# Nanobody variants against a GNAT family acetyltransferase

Target, a GNAT family acetyltransferase from Pseudomonadota: MAIEIRAADEEDAGGISEVIVAALRTTNAKDYSQAVIEQVETSFSPSAVAVLIGKRMVFVALEGNTVIGTASLDGQVVRTVFVRPQSHGQGIGSLLMNTVEQTARRLGIETLSVPSSVTAELFYKRLGYSAVRETFHGEERTIVMERYLMSSDLA

Starting nanobody (numbered sequentially, like the target): EVQLVESGGGLVQAGGSLRLSCAASGFTFSDYETTWYRQAPGKEREWVAAIDDDGIITYADSVKGRFTISRDNSKNTVYLQMNSLKPEDTAVYYCNVSDFRYGPFEIFYWGQGTQVTVSS

Computed backbone of the complex, before any changes:
């Protein structure tokens, strides 16, 4: 089945929430306390995601009618990049990031940043991002990575 | 424990001004993005203005030029200055803080809201 990437609308909020919660519970569950897991789930409920769709430039990757991935652009910051765990290894994250970067270029954004997990750092490095700082919450490490975008992607 | 308390709402005539405050305990505003949202009766909650941890400010088109968000780090307080108020600005205004320190995940904290009523 072909993968479609498009801007999200409010009807996608449920599918986006499911992708995020699946990633939290299967990929990252052992790295966070139960209290943090519950707060993240509340922060990405379908209604909360609908609010974010109204504030950010949110994209979905679809396989048929099923949301299998999401990414967003929040000013100069790439946020909420997740691919459904069963869909890993198909380049969906790269397709989403390509769309985000093209959108950022069209908006005149010169630098993108992304808060990366340790696990995702190599993925962003392959896309041309470099680590610029780390932050910690408890023992969880976030690697803030940046990429300078050229003002024309024809260069 | 993180707590956010909005204040400064009230009744004001069209064309008037109000200044909303969001005071925080349990965290420091300069480390986070703060967003003002509003919700009119029967409407969906919508964002209004945001200031991120780097101090970058954005506004919704409907308030651009009339509203100003600011942060006073010495008072650990975020403000929303609302000028040239219109009846359409009538809503409950909420302060929201985004905690981005959980890798690719985020946690949002909300205040209780403050009512703004603009009469014509």
């Amino acid at each position: 089945m072909a993968i479609e990437i498009r801007a999200a609308d409010e009807e996608d909020a449920g599918g986006i929430s499911e992708v995020i919660v699946a990633a939290l519970r299967t990929t990252n569950a052992k790295d966070y306390s139960q209290a943090v897991i519950e707060q993240v789930e509340t922060s990405f409920s379908p209604s909360a995601v609908a609010v974010l769709i109204g504030k950010r430039m949110v994209f979905v990757a679809l396989e048929g009618n099923t949301v299998i991935g999401t990414a967003s652009l929040d000013g100069q910051v790439v946020r909420t990049v997740f691919v459904r765990p069963q869909s890993h290894g198909q380049g969906i994250g790269s397709l989403l990031m390509n769309t985000v970067e093209q959108t950022a270029r069209r908006l005149g954004i010169e630098t993108l940043s992304v808060p990366s997990s340790v696990t995702a750092e190599l993925f962003y490095k392959r896309l041309g991002y470099s680590a610029v700082r780390e932050t910690f919450h408890g023992e969880e490490r976030t690697i803030v990575m940046e990429r300078y975008l050229m003002s024309s992607d024809l260069a | 424990e993180v707590q956010l308390v909005e204040s400064g709402g009230g009744l004001v005539q069209a064309g008037g001004s109000l200044r909303l405050s969001c005071a925080a305990s349990g965290f420091t505003f300069s480390d986070y993005e703060t967003t003002w949202y509003r919700q009119a009766p029967g409407k969906e909650r919508e964002w209004v203005a945001a200031i991120d941890d780097d101090g970058i400010i954005t506004y919704a088109d409907s308030v651009k030029g009339r509203f100003t968000i600011s942060r006073d780090n010495s008072k650990n307080t975020v403000y929303l200055q609302m000028n040239s108020l219109k009846p359409e600005d009538t809503a409950v205004y909420y302060c929201n803080v985004s905690d981005f320190r959980y890798g690719p995940f985020e946690i949002f904290y909300w205040g209780q809201g403050t009512q703004v009523t603009v009469s014509s």

All structures and changes in binding described here were computed, not measured in the lab.

1. S98V+F100Y was predicted to be neutral, so the starting design remained the template. In CDR3, neither Ser98 nor Val98 made steady contact with the target. Tyr100 lay against target Arg79 as Phe100 had, and its added hydroxyl found no partner. Nearby, the loop lost hydrogen bonds to target His137 and Thr142 and a contact with Phe82.

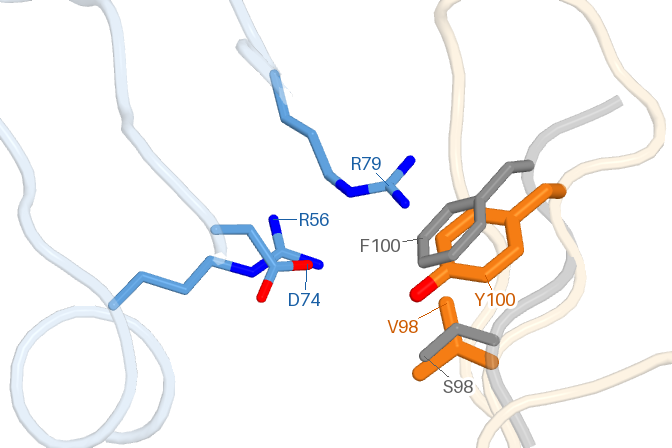
F100Y and S98V with target Arg56, Asp74 and Arg79; old side chains are gray, new ones orange and target residues blue. Throughout, dashed lines are the polar contacts of just the one model drawn; the description keeps to bonds found in a majority of the models.

2. F100Y+F108D was predicted to be deleterious and was dropped. Phe108, also in CDR3, had rested on target Ser43 and Leu52, with a backbone hydrogen bond to Ser43. The variant could not be placed reliably. Since Tyr100 had been tolerated in variant 1, suspicion fell on Asp108, which may have put a charge beside the nonpolar leucine.

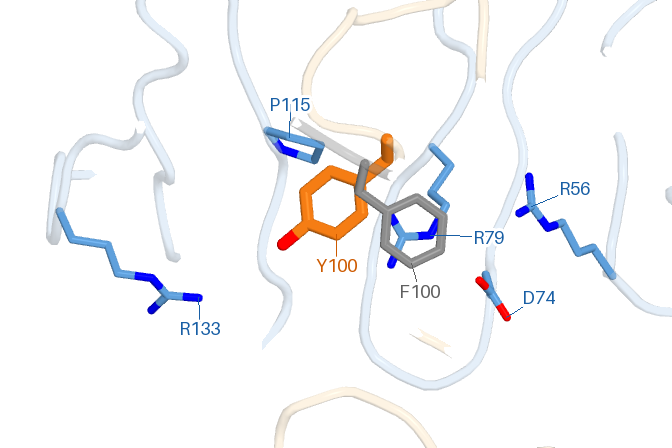
F100Y, overlaid on the template's pose, with target Arg56, Asp74, Arg79, Pro115 and Arg133.

3. R101K+F108D weakened the modelled interaction and was not kept. In the template, CDR3 residue Arg101 lay against target His137 and hydrogen-bonded to it, while its backbone bonded to Thr142. Lysine keeps the charge but lacks the flat guanidinium group. The binding mode was again uncertain, and although Asp108 was common to both setbacks, Lys101 could have contributed.

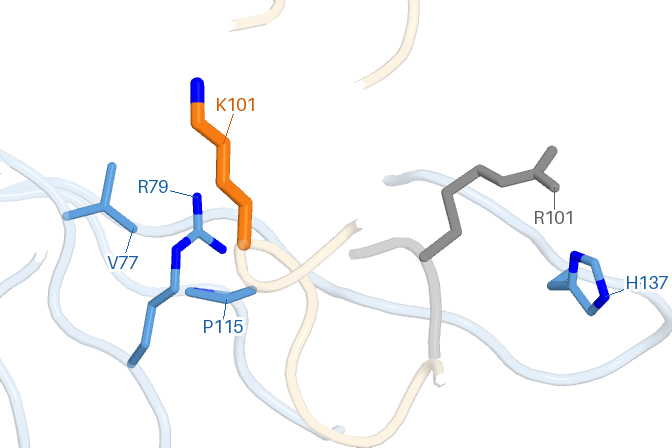
R101K, overlaid on the template's pose, with target Val77, Arg79, Pro115 and His137.

4. F100Y+F105L was predicted to be strongly beneficial and became the template. Phe105, in CDR3, had occupied a largely hydrophobic pocket formed by target Ile20, Leu24, Asn28, Tyr32, Val40 and Phe82. The smaller Leu105 reached all but Ile20. Tyr100 stayed on target Arg79 and now hydrogen-bonded to Arg56. Binder Pro104 exchanged its contact with target Phe82 for one with Ser116, and Arg101 lost its backbone bond to Thr142. Leucine may have let the loop settle so that the tyrosine hydroxyl found a partner, but neither change was tested alone.

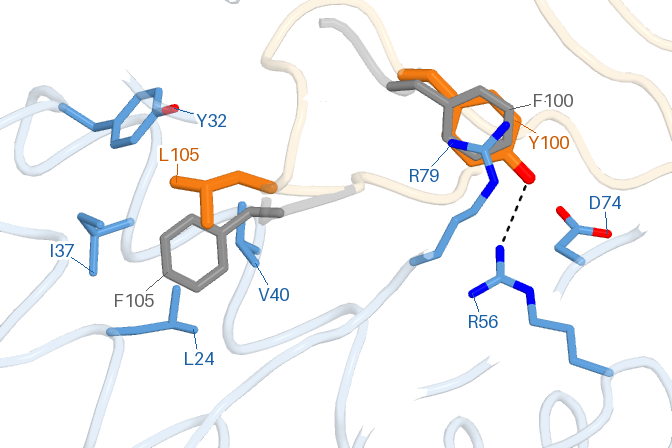
F105L and F100Y with target Leu24, Tyr32, Ile37, Val40, Arg56, Asp74 and Arg79.

5. R101Y+Y109N was expected to hurt considerably, and the template stood. Arg101 had still been hydrogen-bonded to target His137, whereas Tyr109, at the end of CDR3, only grazed target Gln39. No dependable pose emerged. Losing the arginine's interaction was one possible cause, though Tyr109 may also have supported the loop's shape.

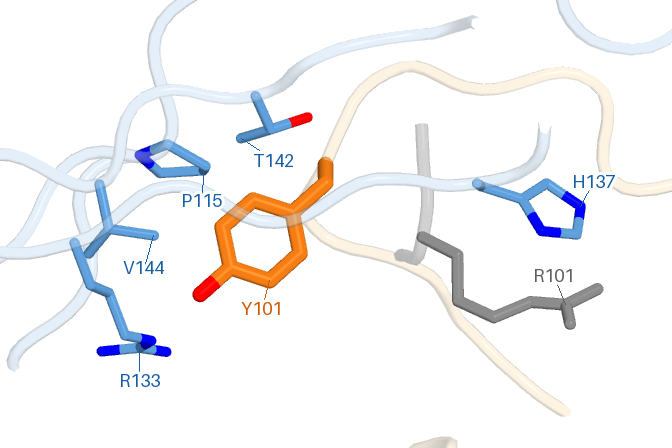
R101Y, overlaid on the template's pose, with target Pro115, Arg133, His137, Thr142 and Val144.

6. Y102F+F108W made the modelled interaction much weaker and was discarded. CDR3 residue Tyr102 had nestled among target Tyr32, Val36, His137 and Glu140, hydrogen-bonding to His137, while Phe108 covered Ser43, Phe44 and Leu52. The variant's placement was uncertain. Removing a hydroxyl from partly polar surroundings, crowding position 108 with a larger ring, or both could have been responsible.

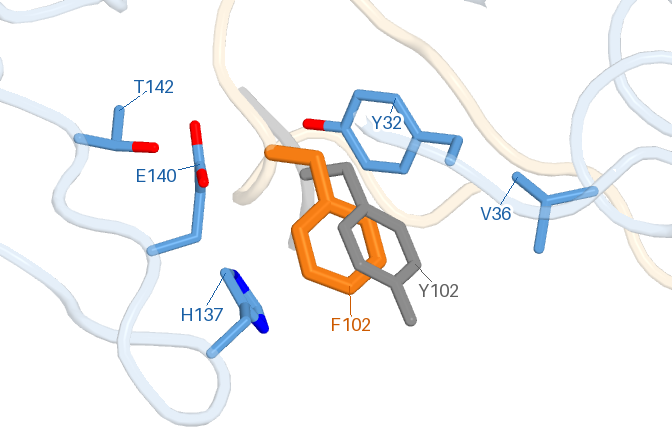
Y102F with target Tyr32, Val36, His137, Glu140 and Thr142.

7. D54G+F108H was expected to help, and both changes entered the template. Position 54, in CDR2, had no steady target contact before or after. His108 kept the backbone hydrogen bond and packing with target Ser43 but no longer reached Phe44 or Leu52, and binder Glu106 lost a hydrogen bond to Thr80. These losses did not explain the gain. A compact, polar ring may have suited the serine, or glycine may have relaxed CDR2.

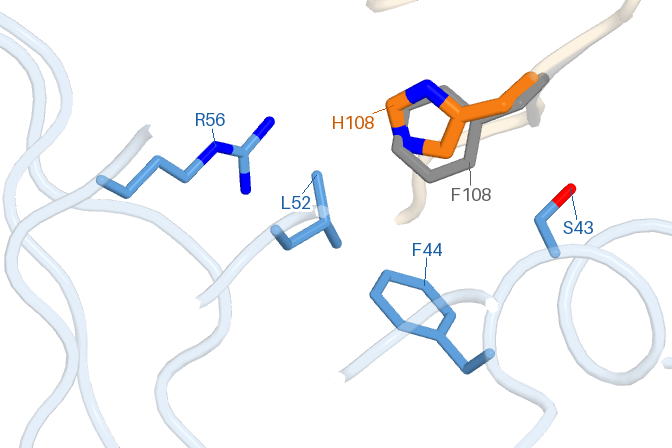
F108H with target Ser43, Phe44, Leu52 and Arg56.

8. Y100V+P104S was predicted to be strongly deleterious and was set aside. Val100 still touched target Arg79 but could not hydrogen-bond to Arg56. Pro104 had sat against target Ser116 and Ser117; Ser104 instead met Phe82 and bonded to the backbone of Val81. Binder Leu105 traded Phe82 for Asn28, and Arg101 regained its backbone bond to Thr142. The new contacts apparently did not make up for losing the aromatic ring, the proline's rigidity, or both.

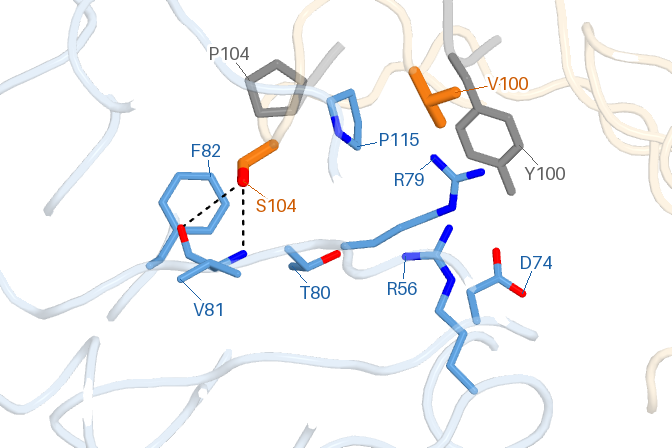
P104S and Y100V with target Arg56, Asp74, Arg79, Thr80, Val81, Phe82 and Pro115.

9. T35Q+I107W sharply weakened the modelled interaction, leaving the template unchanged. Thr35, in CDR1, had touched target Lys55, and Ile107, in CDR3, had lain against Gln39 and Val40 on a target helix. Both replacements were larger and might have held the surfaces apart, but without a trustworthy pose this remained a guess.

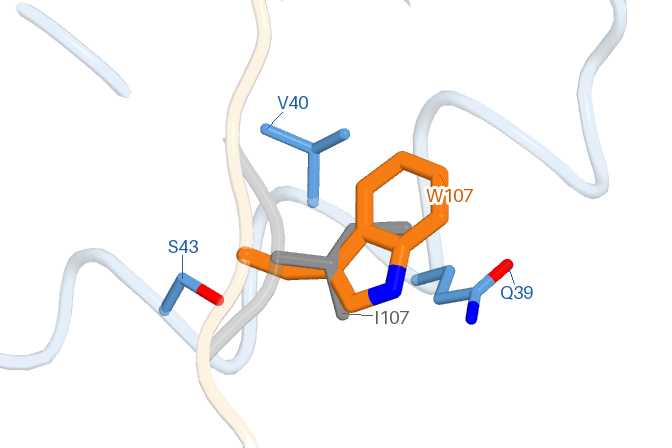
I107W with target Gln39, Val40 and Ser43.

10. D53S+S98A was predicted to be beneficial and was adopted as the template. Neither position 53 in CDR2 nor position 98 in CDR3 engaged the target steadily, before or after, so contacts did not account for the result. Removing a negative charge or altering the base of CDR3 may have acted indirectly.

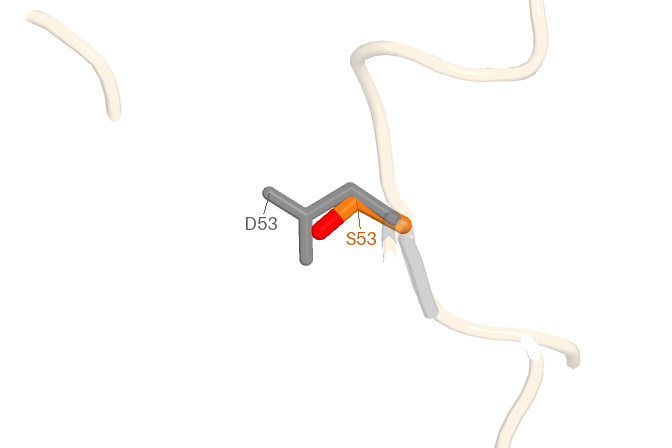
D53S, with no target residue close enough to be drawn.

11. Y102I+G103L was expected to hurt badly and was not carried forward. Tyr102 had spanned target Tyr32, Val36, His137 and Glu140, and the backbone of its neighbor Gly103 had hydrogen-bonded to target Thr142. The variant had no well-defined pose. Isoleucine offers less reach than tyrosine, and a side chain at 103 may have obstructed the backbone's close approach.

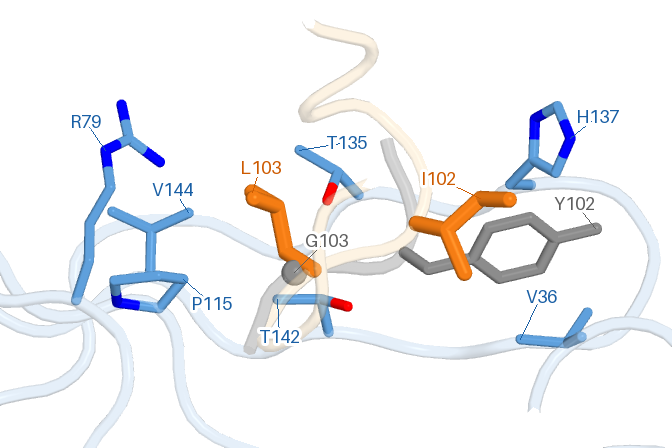
Y102I and G103L with target Val36, Arg79, Pro115, Thr135, His137, Thr142 and Val144.

12. Y100F+L105F was predicted to be neutral, and the template was retained. Phe100 kept the contact with target Arg79 but lost the hydrogen bond to Arg56, while Phe105 added Ile20 and Asn28 to the leucine's contacts. Binder Glu33 gained a salt bridge to target Lys55, Pro104 touched Phe82, and Tyr102 left Glu140. Undoing variant 4 thus cost little here, suggesting that its benefit depended on the rest of the sequence.

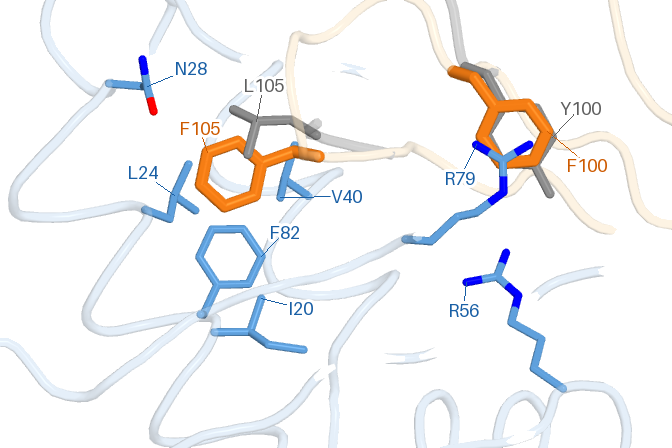
L105F and Y100F with target Ile20, Leu24, Asn28, Val40, Arg56, Arg79 and Phe82.

13. P104N+Y109E left the modelled interaction far weaker and was dropped. Pro104 had rested on target Ser117, and Tyr109 had only brushed Gln39. The complex could not be modelled with confidence. Together with variant 8, this suggested that proline held the CDR3 turn in shape, although Tyr109 had also been replaced in the unfavorable variant 5.

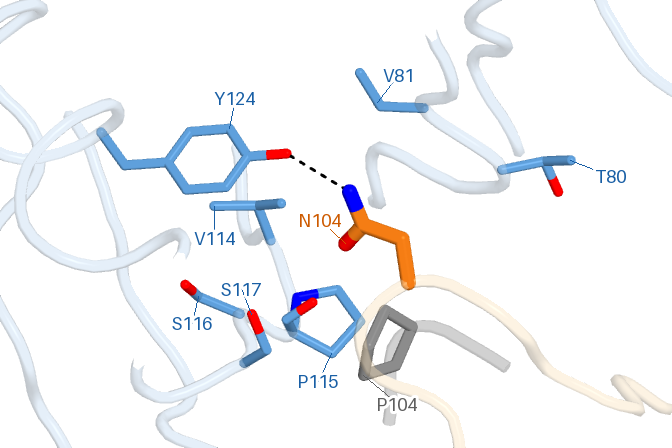
P104N with target Thr80, Val81, Val114, Pro115, Ser116, Ser117 and Tyr124.

14. Y100R+H108N was predicted to be highly deleterious and was discarded. Tyr100 had engaged target Arg56 and Arg79, and His108 had sat on Ser43. No reliable pose was found. An arginine beside the two target arginines would probably have been repelled, and asparagine removed the ring at 108.

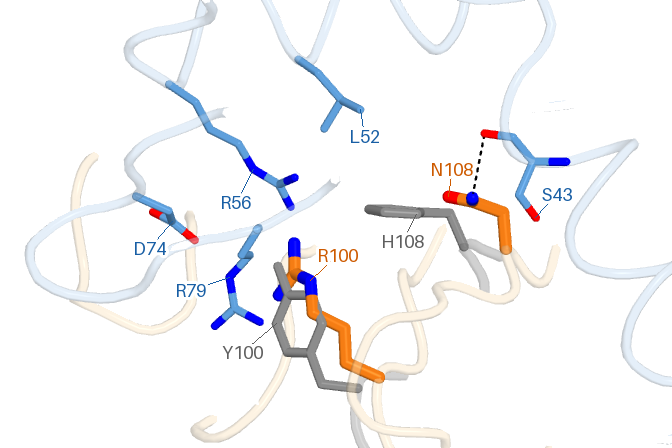
Y100R and H108N with target Ser43, Leu52, Arg56, Asp74 and Arg79.

15. P104L+L105W was expected to hurt substantially, so the template stayed. Pro104 had contacted target Ser117, and Leu105 had fitted among Leu24, Tyr32, Val40 and Phe82. The variant's position on the target was unresolved. Tryptophan may have overfilled a pocket that accepted leucine and phenylalanine, and the turn again lost its proline.

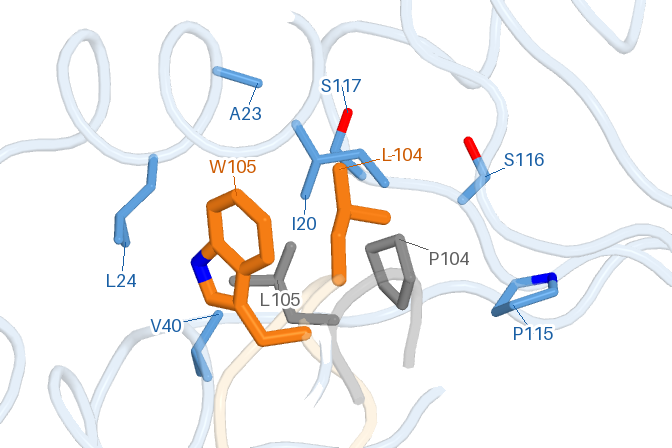
L105W and P104L with target Ile20, Ala23, Leu24, Val40, Pro115, Ser116 and Ser117.

16. R101K+Y102F weakened the modelled interaction and was not kept. Lys101 lay against target His137 as Arg101 had, and Phe102 preserved the tyrosine's contacts with Tyr32, Val36, His137 and Glu140. The unchanged contacts left the decline unexplained, though the guanidinium or the hydroxyl may have better suited this partly polar patch.

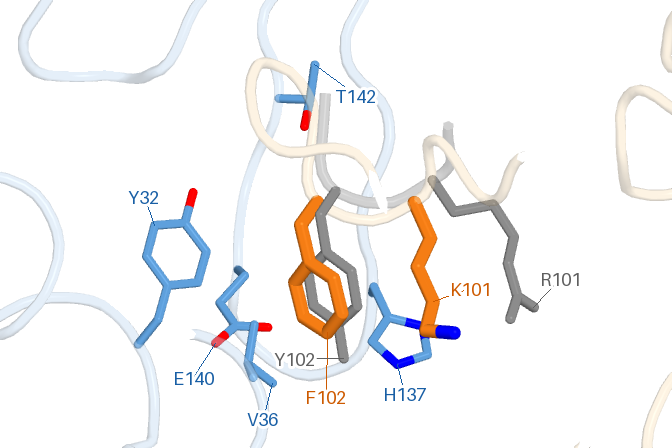
Y102F and R101K with target Tyr32, Val36, His137, Glu140 and Thr142.

The best design was variant 10, carrying D53S+D54G+S98A+F100Y+F105L+F108H. Its interface was modelled with confidence, and its predicted binding was much better than that of the starting nanobody.

Final sequence: EVQLVESGGGLVQAGGSLRLSCAASGFTFSDYETTWYRQAPGKEREWVAAIDSGGIITYADSVKGRFTISRDNSKNTVYLQMNSLKPEDTAVYYCNVADYRYGPLEIHYWGQGTQVTVSS

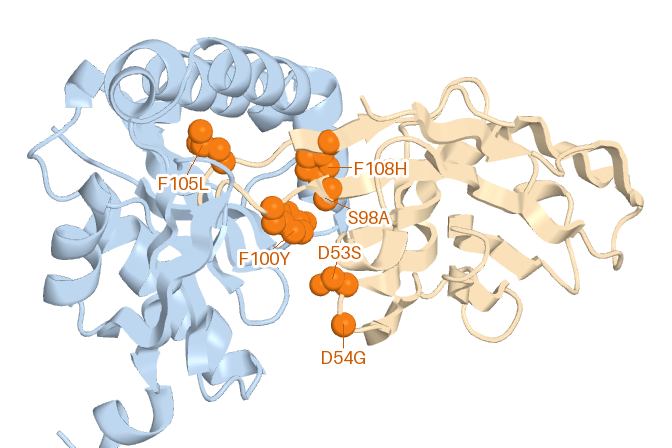
The final complex, with the target pale blue, the binder pale orange and side chains that differ from the start shown as orange spheres.

For this target, the predictions favored an interface carried by CDR3 positions 100 to 108, with binder Thr35, Tyr37, Arg45 and Trp47 adding contacts at target Val51 and Lys55. They favored an aromatic residue at 100 against target Arg79, arginine at 101 and tyrosine at 102 around His137, and a Gly103–Pro104 turn beside Thr142 and Ser117. Leucine or phenylalanine at 105 suited the hydrophobic pocket. Glu106, which formed a salt bridge with target Arg56, was never varied. Isoleucine at 107 and a modest ring at 108, histidine in the best design, covered the helix from Gln39 to Ser43. Small, uncharged residues at 53, 54 and 98 accompanied gains without steady contact.

The predictions disfavored tryptophan at 105, 107 or 108, aspartate or asparagine at 108, valine or arginine at 100, glutamine at 35, and every replacement tried at 101 to 104 or 109. Since all changes came in pairs, these preferences applied more firmly to the combinations than to any single residue.